Scientist: The target is an FHA domain-containing protein from Armatimonadota, possibly just one domain of it, and the binder is a nanobody.

Target sequence: MVENDELKGTELEGEDQVEDAPNDGDDEEVECPEADVDAEDSVDEGGPPTARLVLKRNGVETDMTFEFRPPATVGRFDPTVGPVDVDLASLDEAQYISRKHARITLSEEGWLLEDLGSSNGSYVLRGDFERVESSPLVDGDEVAFGNARFVFRVSES

Starting nanobody: QVQLVESGGGLVQPGGSLRLSCAASRSLSSFFGVGWYRQAPGKERESVASHLISGSTYYADSVKGRFTISRDNAKNTVYLQMNSLKPEDTAVYYCTTRDMGGKERSWGQGTQVTVSS

Predicted starting complex, target first:
């Protein structure tokens, strides 16, 4: 069943007009942006908290985690477009992810997700997945960029 | 664990039209994609049309221009309008969904479409 769909399918759900090559052979080593560290810290004085996106597949959180500090862009890295802080290019889901897909920021009002004009949308789970141009986020919310689904979690700094 | 129930199949003459419906037990906005596959006797199941949550649609080359997929979110129903039907369209048509995150699909039981004079 599943095998047939994959093999036969010139899997048609991936044929939209903005689709790029999905998987570049980068793998498990998905490079979480390293918001590093610590140059400033001879004093560890309240830098912004870190957060992470934990990839979820088939209803289950996986071991794949993408850490970042706000503000952070999310997308599929492409040198012609420029850097992203959370690079999702190695995921199987990357074919539905735009090169500049979304941005996650933090203000006094809390965390905010903004879609950056993506082709397949950014979504937040509110009963159903709702397509958003922007949305607040809290720890434990589920989000998606195209078909790539994550749990958003806030880390203490 | 979604239930998908197809209807609207039947016998039709070449050049005729049918509209298939698929009722889903969950909101269509809970899926990344919904669509239709078909299987003719002795052949492998093949994709016919899909409708992604983004609004994008895709069609097999053999049906482009003749078939139209659509959805009604208020009724949790996916449609396949099939025009200019040919004997080669004879198959069991299956509704399918793909959840957000991952590759797994759910399938309906299928509805028979027969195009014959």
């Amino acid at each position: 069943m599943v095998e047939n769909d994959e093999l036969k399918g010139t899997e048609l759900e991936g044929e939209d007009q903005v689709e790029d090559a999905p998987n570049d052979g980068d793998d498990e080593e998905v490079e979480c942006p390293e918001a590093d560290v610590d140059a400033e810290d001879s004093v560890d004085e309240g830098g912004p908290p870190t957060a992470r996106l934990v990839l979820k597949r088939n209803g289950v959180e996986t071991d794949m985690t993408f850490e970042f500090r706000p503000p952070a862009t999310v997308g599929r890295f492409d040198p012609t477009v420029g850097p992203v802080d959370v690079d999702l290019a190695s995921l199987d889901e990357a074919q539905y992810i735009s090169r500049k897909h979304a941005r996650i920021t933090l203000s006094e009002e809390g965390w905010l997700l903004e879609d950056l004009g993506s082709s397949n949308g950014s979504y937040v789970l509110r009963g159903d997945f709702e397509r958003v141009e922007s949305s607040p986020l809290v720890d434990g919310d589920e989000v998606a960029f195209g078909n790539a689904r994550f749990v958003f979690r806030v880390s203490e700094s | 664990q979604v239930q998908l129930v197809e209807s609207g199949g039947g016998l039709v003459q070449p050049g005729g039209s049918l509209r298939l419906s698929c009722a889903a037990s969950r909101s269509l906005s809970s899926f990344f994609g919904v669509g239709w596959y078909r299987q003719a006797p002795g052949k492998e199941r093949e994709s016919v049309a899909s409708h992604l949550i983004s609004g994008s649609t895709y069609y097999a080359d053999s049906v482009k221009g003749r078939f139209t997929i659509s959805r009604d979110n208020a009724k949790n129903t996916v449609y396949l309008q099939m025009n200019s039907l040919k004997p080669e369209d004879t198959a069991v048509y299956y509704c399918t969904t793909r959840d957000m995150g991952g590759k797994e699909r759910s399938w309906g039981q299928g509805t028979q479409v027969t195009v014959s004079s």

Where do they meet?

Colleague: At a patch of target strands and loops that includes the aromatic Tyr96, Tyr123 and Phe129 and the polar Asn58, Asn120, Asp128 and Asn147. Numbering runs sequentially along each chain, without an antibody scheme. All structures and binding outcomes here are computed, with no measurements behind them.

Scientist: The nanobody's Ser54 rests on target Asn120 and makes a backbone hydrogen bond to Arg131, while its Asp99 grazes target Asn147. In which direction do Ser54 to Gln and Asp99 to Asn push binding?

Colleague: Sharply downward, in the prediction. The variant has no reliable placement on the target. Glutamine may be too long for the space beside target Asn120, though either mutation could be responsible.

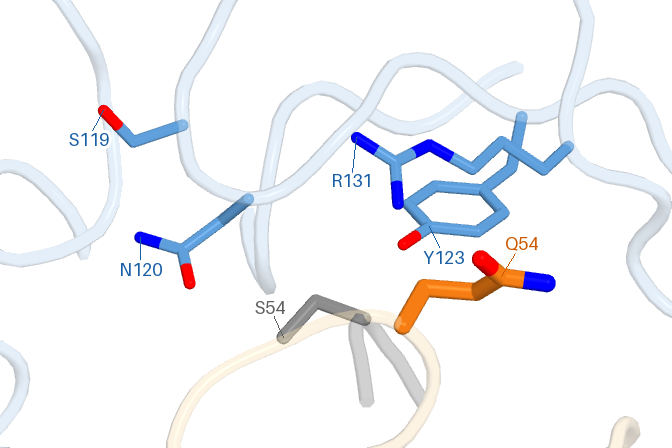
Ser54 to Gln is overlaid on the parent pose near target Asn120 and Arg131, with the old side chain gray, the new one orange and target residues blue. The close-ups each come from a single predicted structure, whose polar contacts are dashed; the text counts only contacts that most of the models share.

Scientist: In CDR3, Gly102 hydrogen-bonds through its backbone to target Asn147, and Arg105 forms a salt bridge with target Glu13. Would Asp99 to Phe, Gly102 to Asp and Arg105 to Gln compromise the binder's hold?

Colleague: Yes, a weaker hold is predicted. The pose shifts and both interactions disappear. Binder Lys103 gains a backbone hydrogen bond to target Asn58 but sits near the similarly charged target Arg57, which may add to the cost.

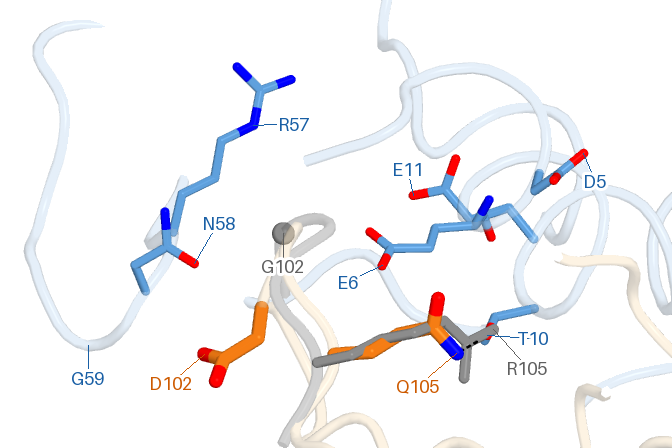
Gly102 to Asp and Arg105 to Gln are shown with target Glu11, Arg57 and Asn58.

Scientist: In CDR2, Ile53 lies against target Tyr123, and Tyr58 against target Asp16. How would you categorise Ile53 to Phe and Tyr58 to Asn, together with Gly102 to Asp?

Colleague: Strongly affinity-reducing, as modelled, with no dependable pose. A phenyl ring might crowd target Tyr123, but this variant doesn't isolate that effect.

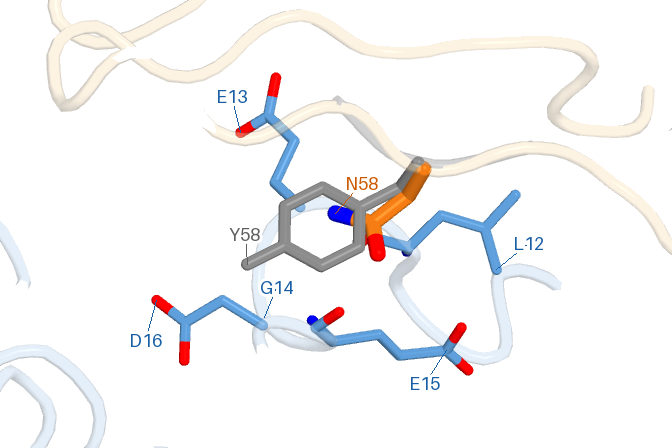
Tyr58 to Asn is overlaid on the parent pose beside target Glu15 and Asp16.

Scientist: Binder Phe32 nestles against target Tyr96, Gly146 and Asn147. Binder Arg98 touches target Glu13, and binder Ser56 has no lasting partner. What's the likely effect of Phe32 to Ile, Ser56 to Thr and Arg98 to Lys?

Colleague: A large predicted loss in binding, leaving the contacts uncertain. Two of the mutations are conservative, so I suspect the missing ring, whose broad face isoleucine cannot reproduce.

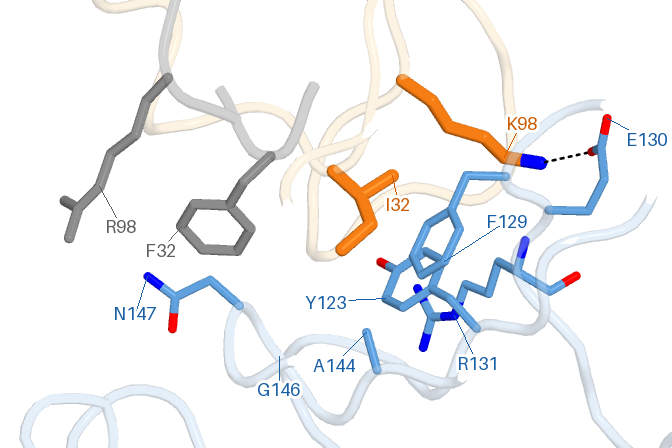
Phe32 to Ile and Arg98 to Lys appear with target Tyr123, Phe129 and Asn147.

Scientist: Binder Ser29 touches target Asp128 and pairs backbones with Phe129, and binder Ser30 brushes both. In CDR3, the Gly101 backbone hydrogen-bonds to target Asn58 and Asn147. Does changing Ser29, Ser30 and Gly101 to Tyr, plus Asp99 to Ala, improve or worsen binding?

Colleague: It is predicted to worsen it greatly. No convincing complex emerges, perhaps because three bulky rings prevent the close approach that backbone hydrogen bonds require.

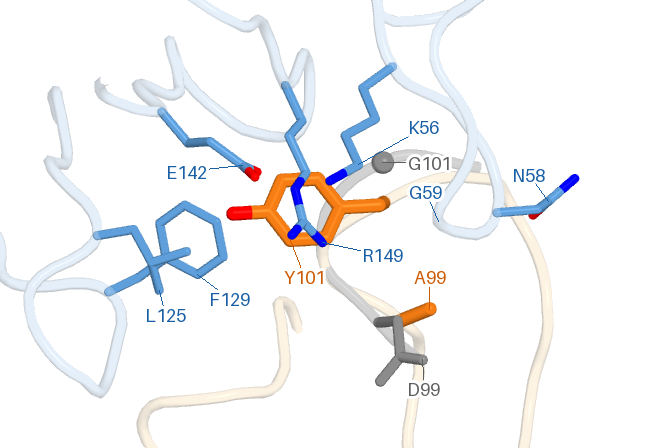
Gly101 to Tyr and Asp99 to Ala are overlaid on the parent pose near target Asn58 and Phe129.

Scientist: Binder Leu52 skims target Glu13 and Asn120, while binder Tyr59, like Ser56, makes no steady contact. If Phe32 to Trp, Leu52 to Thr, Ser56 to Gly and Tyr59 to Gln were the only differences, would binding remain the same?

Colleague: No, it is expected to fall steeply, with no settled pose. Position 32 may suit phenylalanine's size and shape, although both replacements come with other mutations.

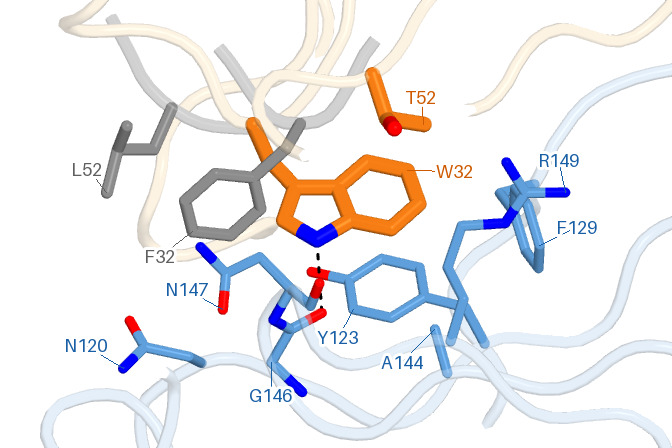
Phe32 to Trp and Leu52 to Thr appear with target Asn120, Tyr123 and Asn147.

Scientist: Binder Ser29 still contacts target Asp128 and Phe129, and binder Asp99 and Gly102 sit by target Asn147. Which way do Ser29 to Lys, Asp99 to Phe and Gly102 to Asp push binding?

Colleague: Upward, by prediction, so this variant becomes the parent sequence. In a shifted pose, Lys29 lies against target Asp128 but loses the backbone bond to Phe129. Binder Ser30 now hydrogen-bonds to both, and Asp102 keeps the backbone bond to target Asn147. Phe99 makes only glancing contact. Lysine beside an aspartate plausibly helps, but the earlier variant with Phe99 and Asp102 also lacks Arg105, so Lys29 cannot take sole credit.

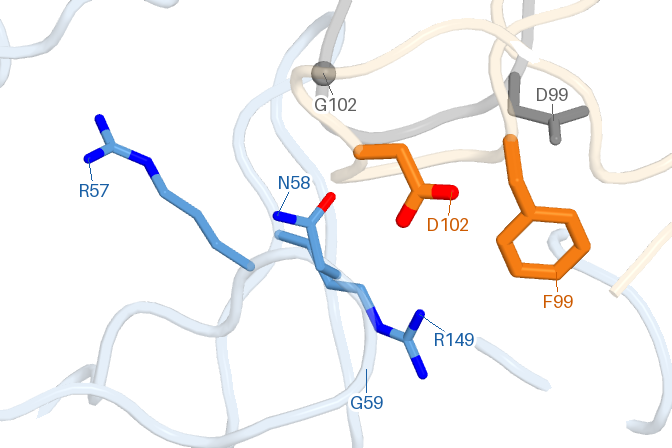
Gly102 to Asp and Asp99 to Phe are shown with target Arg57, Asn58 and Arg149.

Scientist: Now Leu52 grazes target Asn120, Phe99 grazes target Asn147 and Arg149, and Gly101 still bonds to target Asn58 and Asn147. Would Leu52 to Pro, Phe99 to Ile and Gly101 to Leu compromise the hold?

Colleague: Yes, severely, in the prediction, and the placement becomes unreliable. Proline could distort CDR2, and leucine could obstruct the CDR3 backbone's approach.

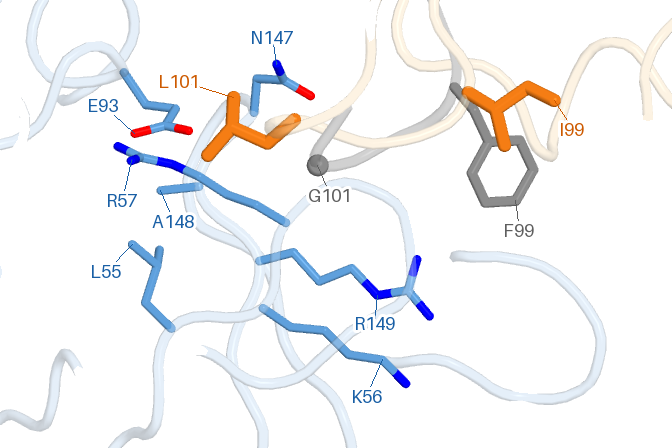
Gly101 to Leu and Phe99 to Ile are overlaid on the parent pose near target Lys56, Asn147 and Arg149.

Scientist: Binder Ser50 touches target Leu7, Ile53 leans on target Tyr123, and binder Thr57 has no regular partner. How would you categorise Ser50 to Tyr, Ile53 to Lys, Thr57 to Tyr and Gly101 to Asn?

Colleague: Heavily affinity-reducing, as computed, with no trustworthy pose. Placing a charge in a hydrophobic contact might hurt, as might losing the glycine again.

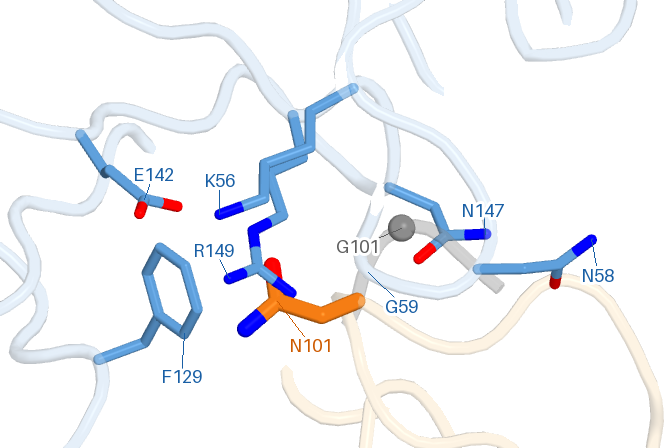
Gly101 to Asn is overlaid on the parent pose beside target Asn58 and Asn147.

Scientist: Binder Lys103 forms a salt bridge with target Asp92 and a backbone bond to target Asn58, but presses against the target's positive Arg57. Tyr58 touches target Thr10 and Glu11, Arg105 skims target Asp5 and Glu6, and Leu52 skims target Asn120. What's the likely effect of Leu52 to Arg, Tyr58 to Asn, Lys103 to Asp and Arg105 to Glu?

Colleague: A predicted gain, and all four enter the parent sequence. As the pose shifts, Arg52 meets target Glu15 and Tyr96 and hydrogen-bonds to Asn120. Asp103 bonds to target Asn58 through both backbone and side chain, and Glu105 rests on target Glu11 and Leu12. The binder's own Asn58 only brushes target Glu15, and its Met100 loses a backbone bond to target Arg149. The new hydrogen bonds and reduced charge repulsion may together outweigh the losses.

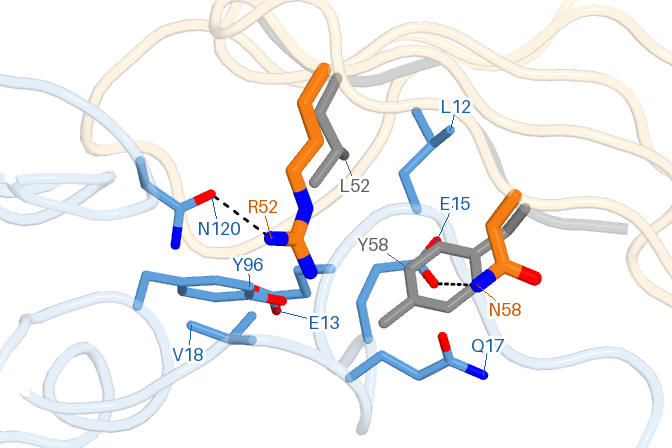
Tyr58 to Asn and Leu52 to Arg appear with target Glu15, Tyr96 and Asn120.

Scientist: With Arg52 bonded to target Asn120, and Gly101 to target Asn58 and Asn147, would binding remain the same after just Arg52 to Leu and Gly101 to Glu?

Colleague: No, predicted binding drops a long way, and no clear pose remains. Either the loss of arginine's contacts or the added side chain at 101 could explain it.

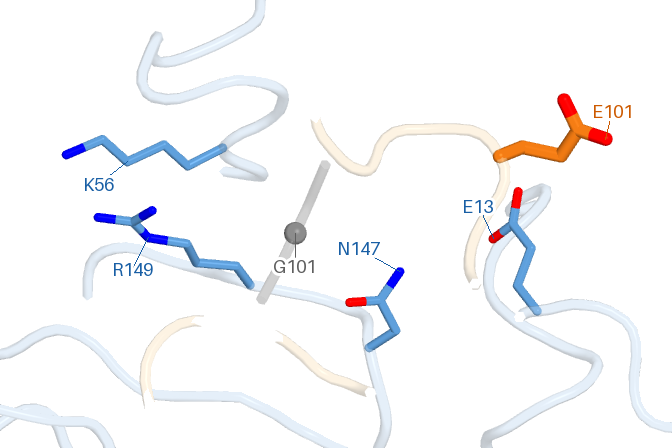
Gly101 to Glu is overlaid on the parent pose near target Lys56, Asn147 and Arg149.

Scientist: Binder Gly33 just reaches target Leu12, and Glu105 lies on target Glu11 and Leu12. In which direction do Gly33 to Ala and Glu105 to Gln push binding?

Colleague: Nowhere much in the prediction, so the parent sequence stays. Neither new residue keeps a steady contact, suggesting that these contacts near the target's N-terminus contribute little.

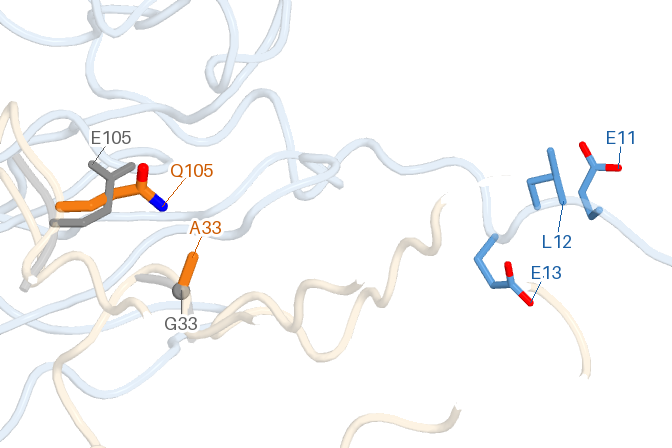
Glu105 to Gln and Gly33 to Ala are shown with target Glu11, Leu12 and Glu13.

Scientist: Binder Met100 sits among target Tyr123, Phe129, Ala144 and Asn147, and Ser54 remains by target Asn120 and Arg131. Would Ser54 to Lys and Met100 to Tyr compromise the hold?

Colleague: Yes, the modelled hold is far weaker, with no assured placement. Flexible methionine probably fits that largely hydrophobic patch better than a rigid ring, though lysine could also crowd position 54.

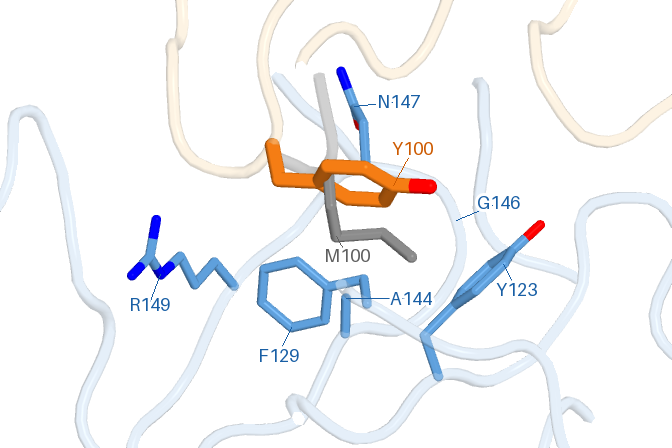
Met100 to Tyr appears with target Tyr123, Phe129 and Ala144.

Scientist: Binder Ser30 hydrogen-bonds to target Asp128 and the Phe129 backbone, and Ile53 meets target Tyr123. Binder Thr97 grazes target Leu12, which Glu105 also touches. Do Ser30 to Arg, Ile53 to Val, Thr97 to Ser and Glu105 to Gly improve or worsen binding?

Colleague: They worsen predicted binding markedly. Without a credible pose the cause is unclear, but arginine may not reproduce serine's short-range bonds, and valine offers less packing surface.

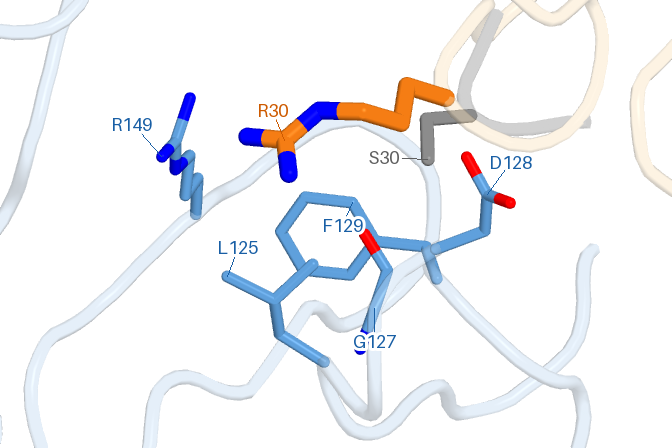
Ser30 to Arg is overlaid on the parent pose beside target Asp128 and Phe129.

Scientist: Binder Phe99 lightly touches target Phe129, Asn147 and Arg149, while Ser54, Met100 and Gly101 have the partners already described. How would you categorise Ser54 to Thr, Phe99 to Glu, Met100 to Tyr and Gly101 to Thr?

Colleague: Strongly affinity-reducing, by prediction, with the binding arrangement unresolved. Changing 100 and 101 together may disturb both hydrophobic packing and the neighbouring backbone bonds.

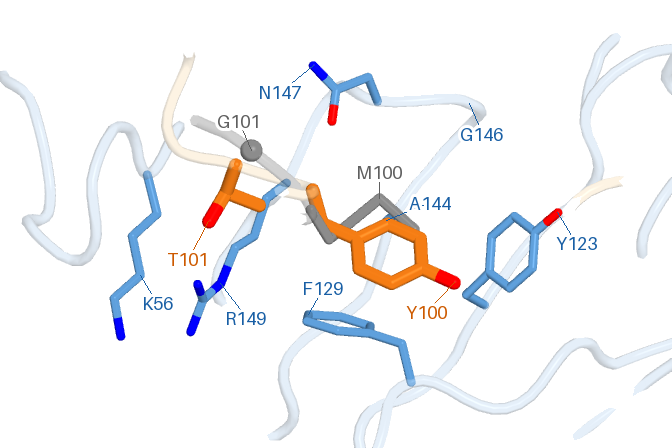
Met100 to Tyr and Gly101 to Thr are overlaid on the parent pose near target Tyr123, Phe129 and Asn147.

Scientist: Binder Gly33 still skims target Leu12, and Arg52 contacts target Glu15, Tyr96 and Asn120. What's the likely effect of Gly33 to Ala with Arg52 to Leu?

Colleague: A predicted gain, making this the parent sequence. The pose shifts, Leu52 rests against target Tyr96, and binder Ser54 gains a hydrogen bond to target Asn120. Ala33 has no steady contact. Leucine may suit the aromatic ring while serine takes over the polar partner, though neither mutation is isolated. This also points to Glu101 as the likelier problem in the earlier variant that restores Leu52.

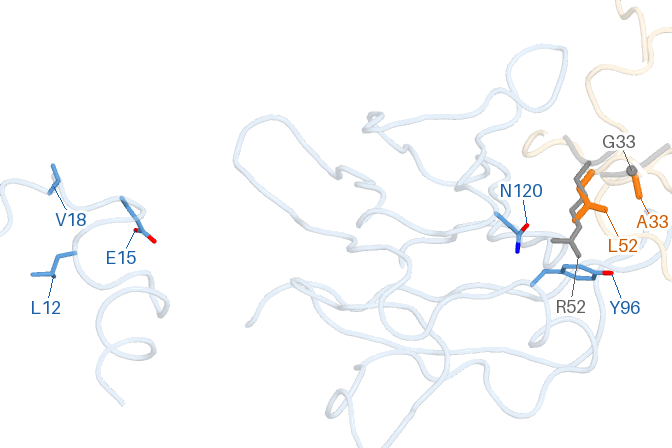
Arg52 to Leu and Gly33 to Ala appear with target Leu12, Tyr96 and Asn120.

Scientist: Binder Ser30 bonds to target Asp128 and Phe129, Gly101 bonds to target Asn58 and Asn147, and Glu104 brushes target Asn58. With only Ser30 to Ala, Gly101 to Arg and Glu104 to Arg, would binding remain the same?

Colleague: No, a large decrease is predicted. In an altered pose, Arg101 lies on target Leu125 and Phe129 and makes a backbone bond to target Arg149, which also forms a salt bridge with binder Asp103. However, Ala30 and Arg104 have no stable partners, Lys29 leaves target Asp128, and Met100 leaves target Ala144 and Asn147. The new contacts apparently cannot replace those anchors.

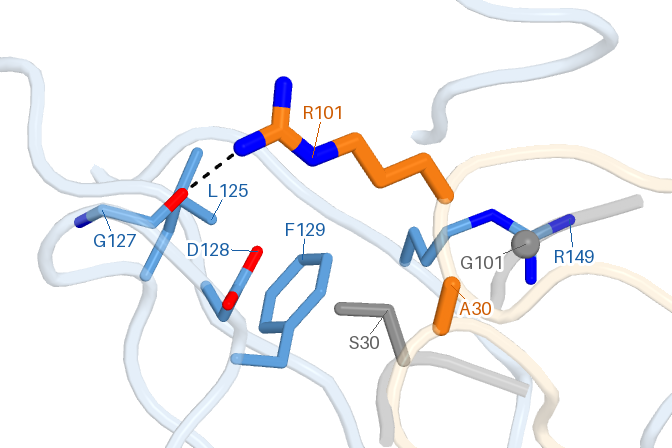
Gly101 to Arg and Ser30 to Ala are shown near target Leu125, Phe129 and Arg149, with the parent overlaid on the new pose.

Scientist: Which design is best overall?

Colleague: The variant that adds Gly33 to Ala and restores Leu52. It also carries Ser29 to Lys, Tyr58 to Asn, Asp99 to Phe, Gly102 to Asp, Lys103 to Asp and Arg105 to Glu. Its predicted binding is far better than the starting nanobody's, and its interface is confidently modelled.

Final sequence: QVQLVESGGGLVQPGGSLRLSCAASRSLKSFFAVGWYRQAPGKERESVASHLISGSTNYADSVKGRFTISRDNAKNTVYLQMNSLKPEDTAVYYCTTRFMGDDEESWGQGTQVTVSS

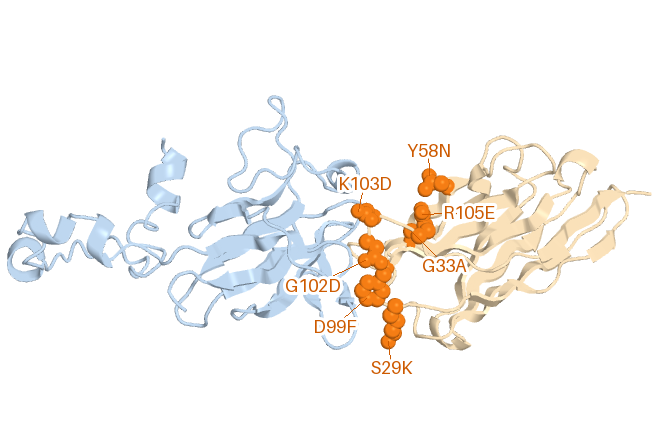
The final complex shows the target in pale blue and the binder in pale orange, with side chains that differ from the start as orange spheres.

Scientist: What does this target want from a binder?

Colleague: The predictions favor hydrophobic packing surrounded by short hydrogen-bonding groups. The packing comes from a flexible Met100 against target Tyr123, Phe129 and Ala144, an aromatic Phe32 and aliphatic Leu52 against target Tyr96, and Ile53 against target Tyr123.

Around that core, they favor small hydroxyl side chains, with Ser30 bonding to target Asp128 and the Phe129 backbone, and Ser54 to target Asn120. Lys29 sits beside target Asp128, while binder Gly101, Asp102 and Asp103 engage target Asn58 and Asn147, mostly through their backbones.

They disfavor any side chain at 101, since every variant with one fares far worse. Larger residues at 30 or 54, tyrosine at 100, and replacements for Phe32 or Ile53 also look risky, though each of these lessons rests on mutations made in combination.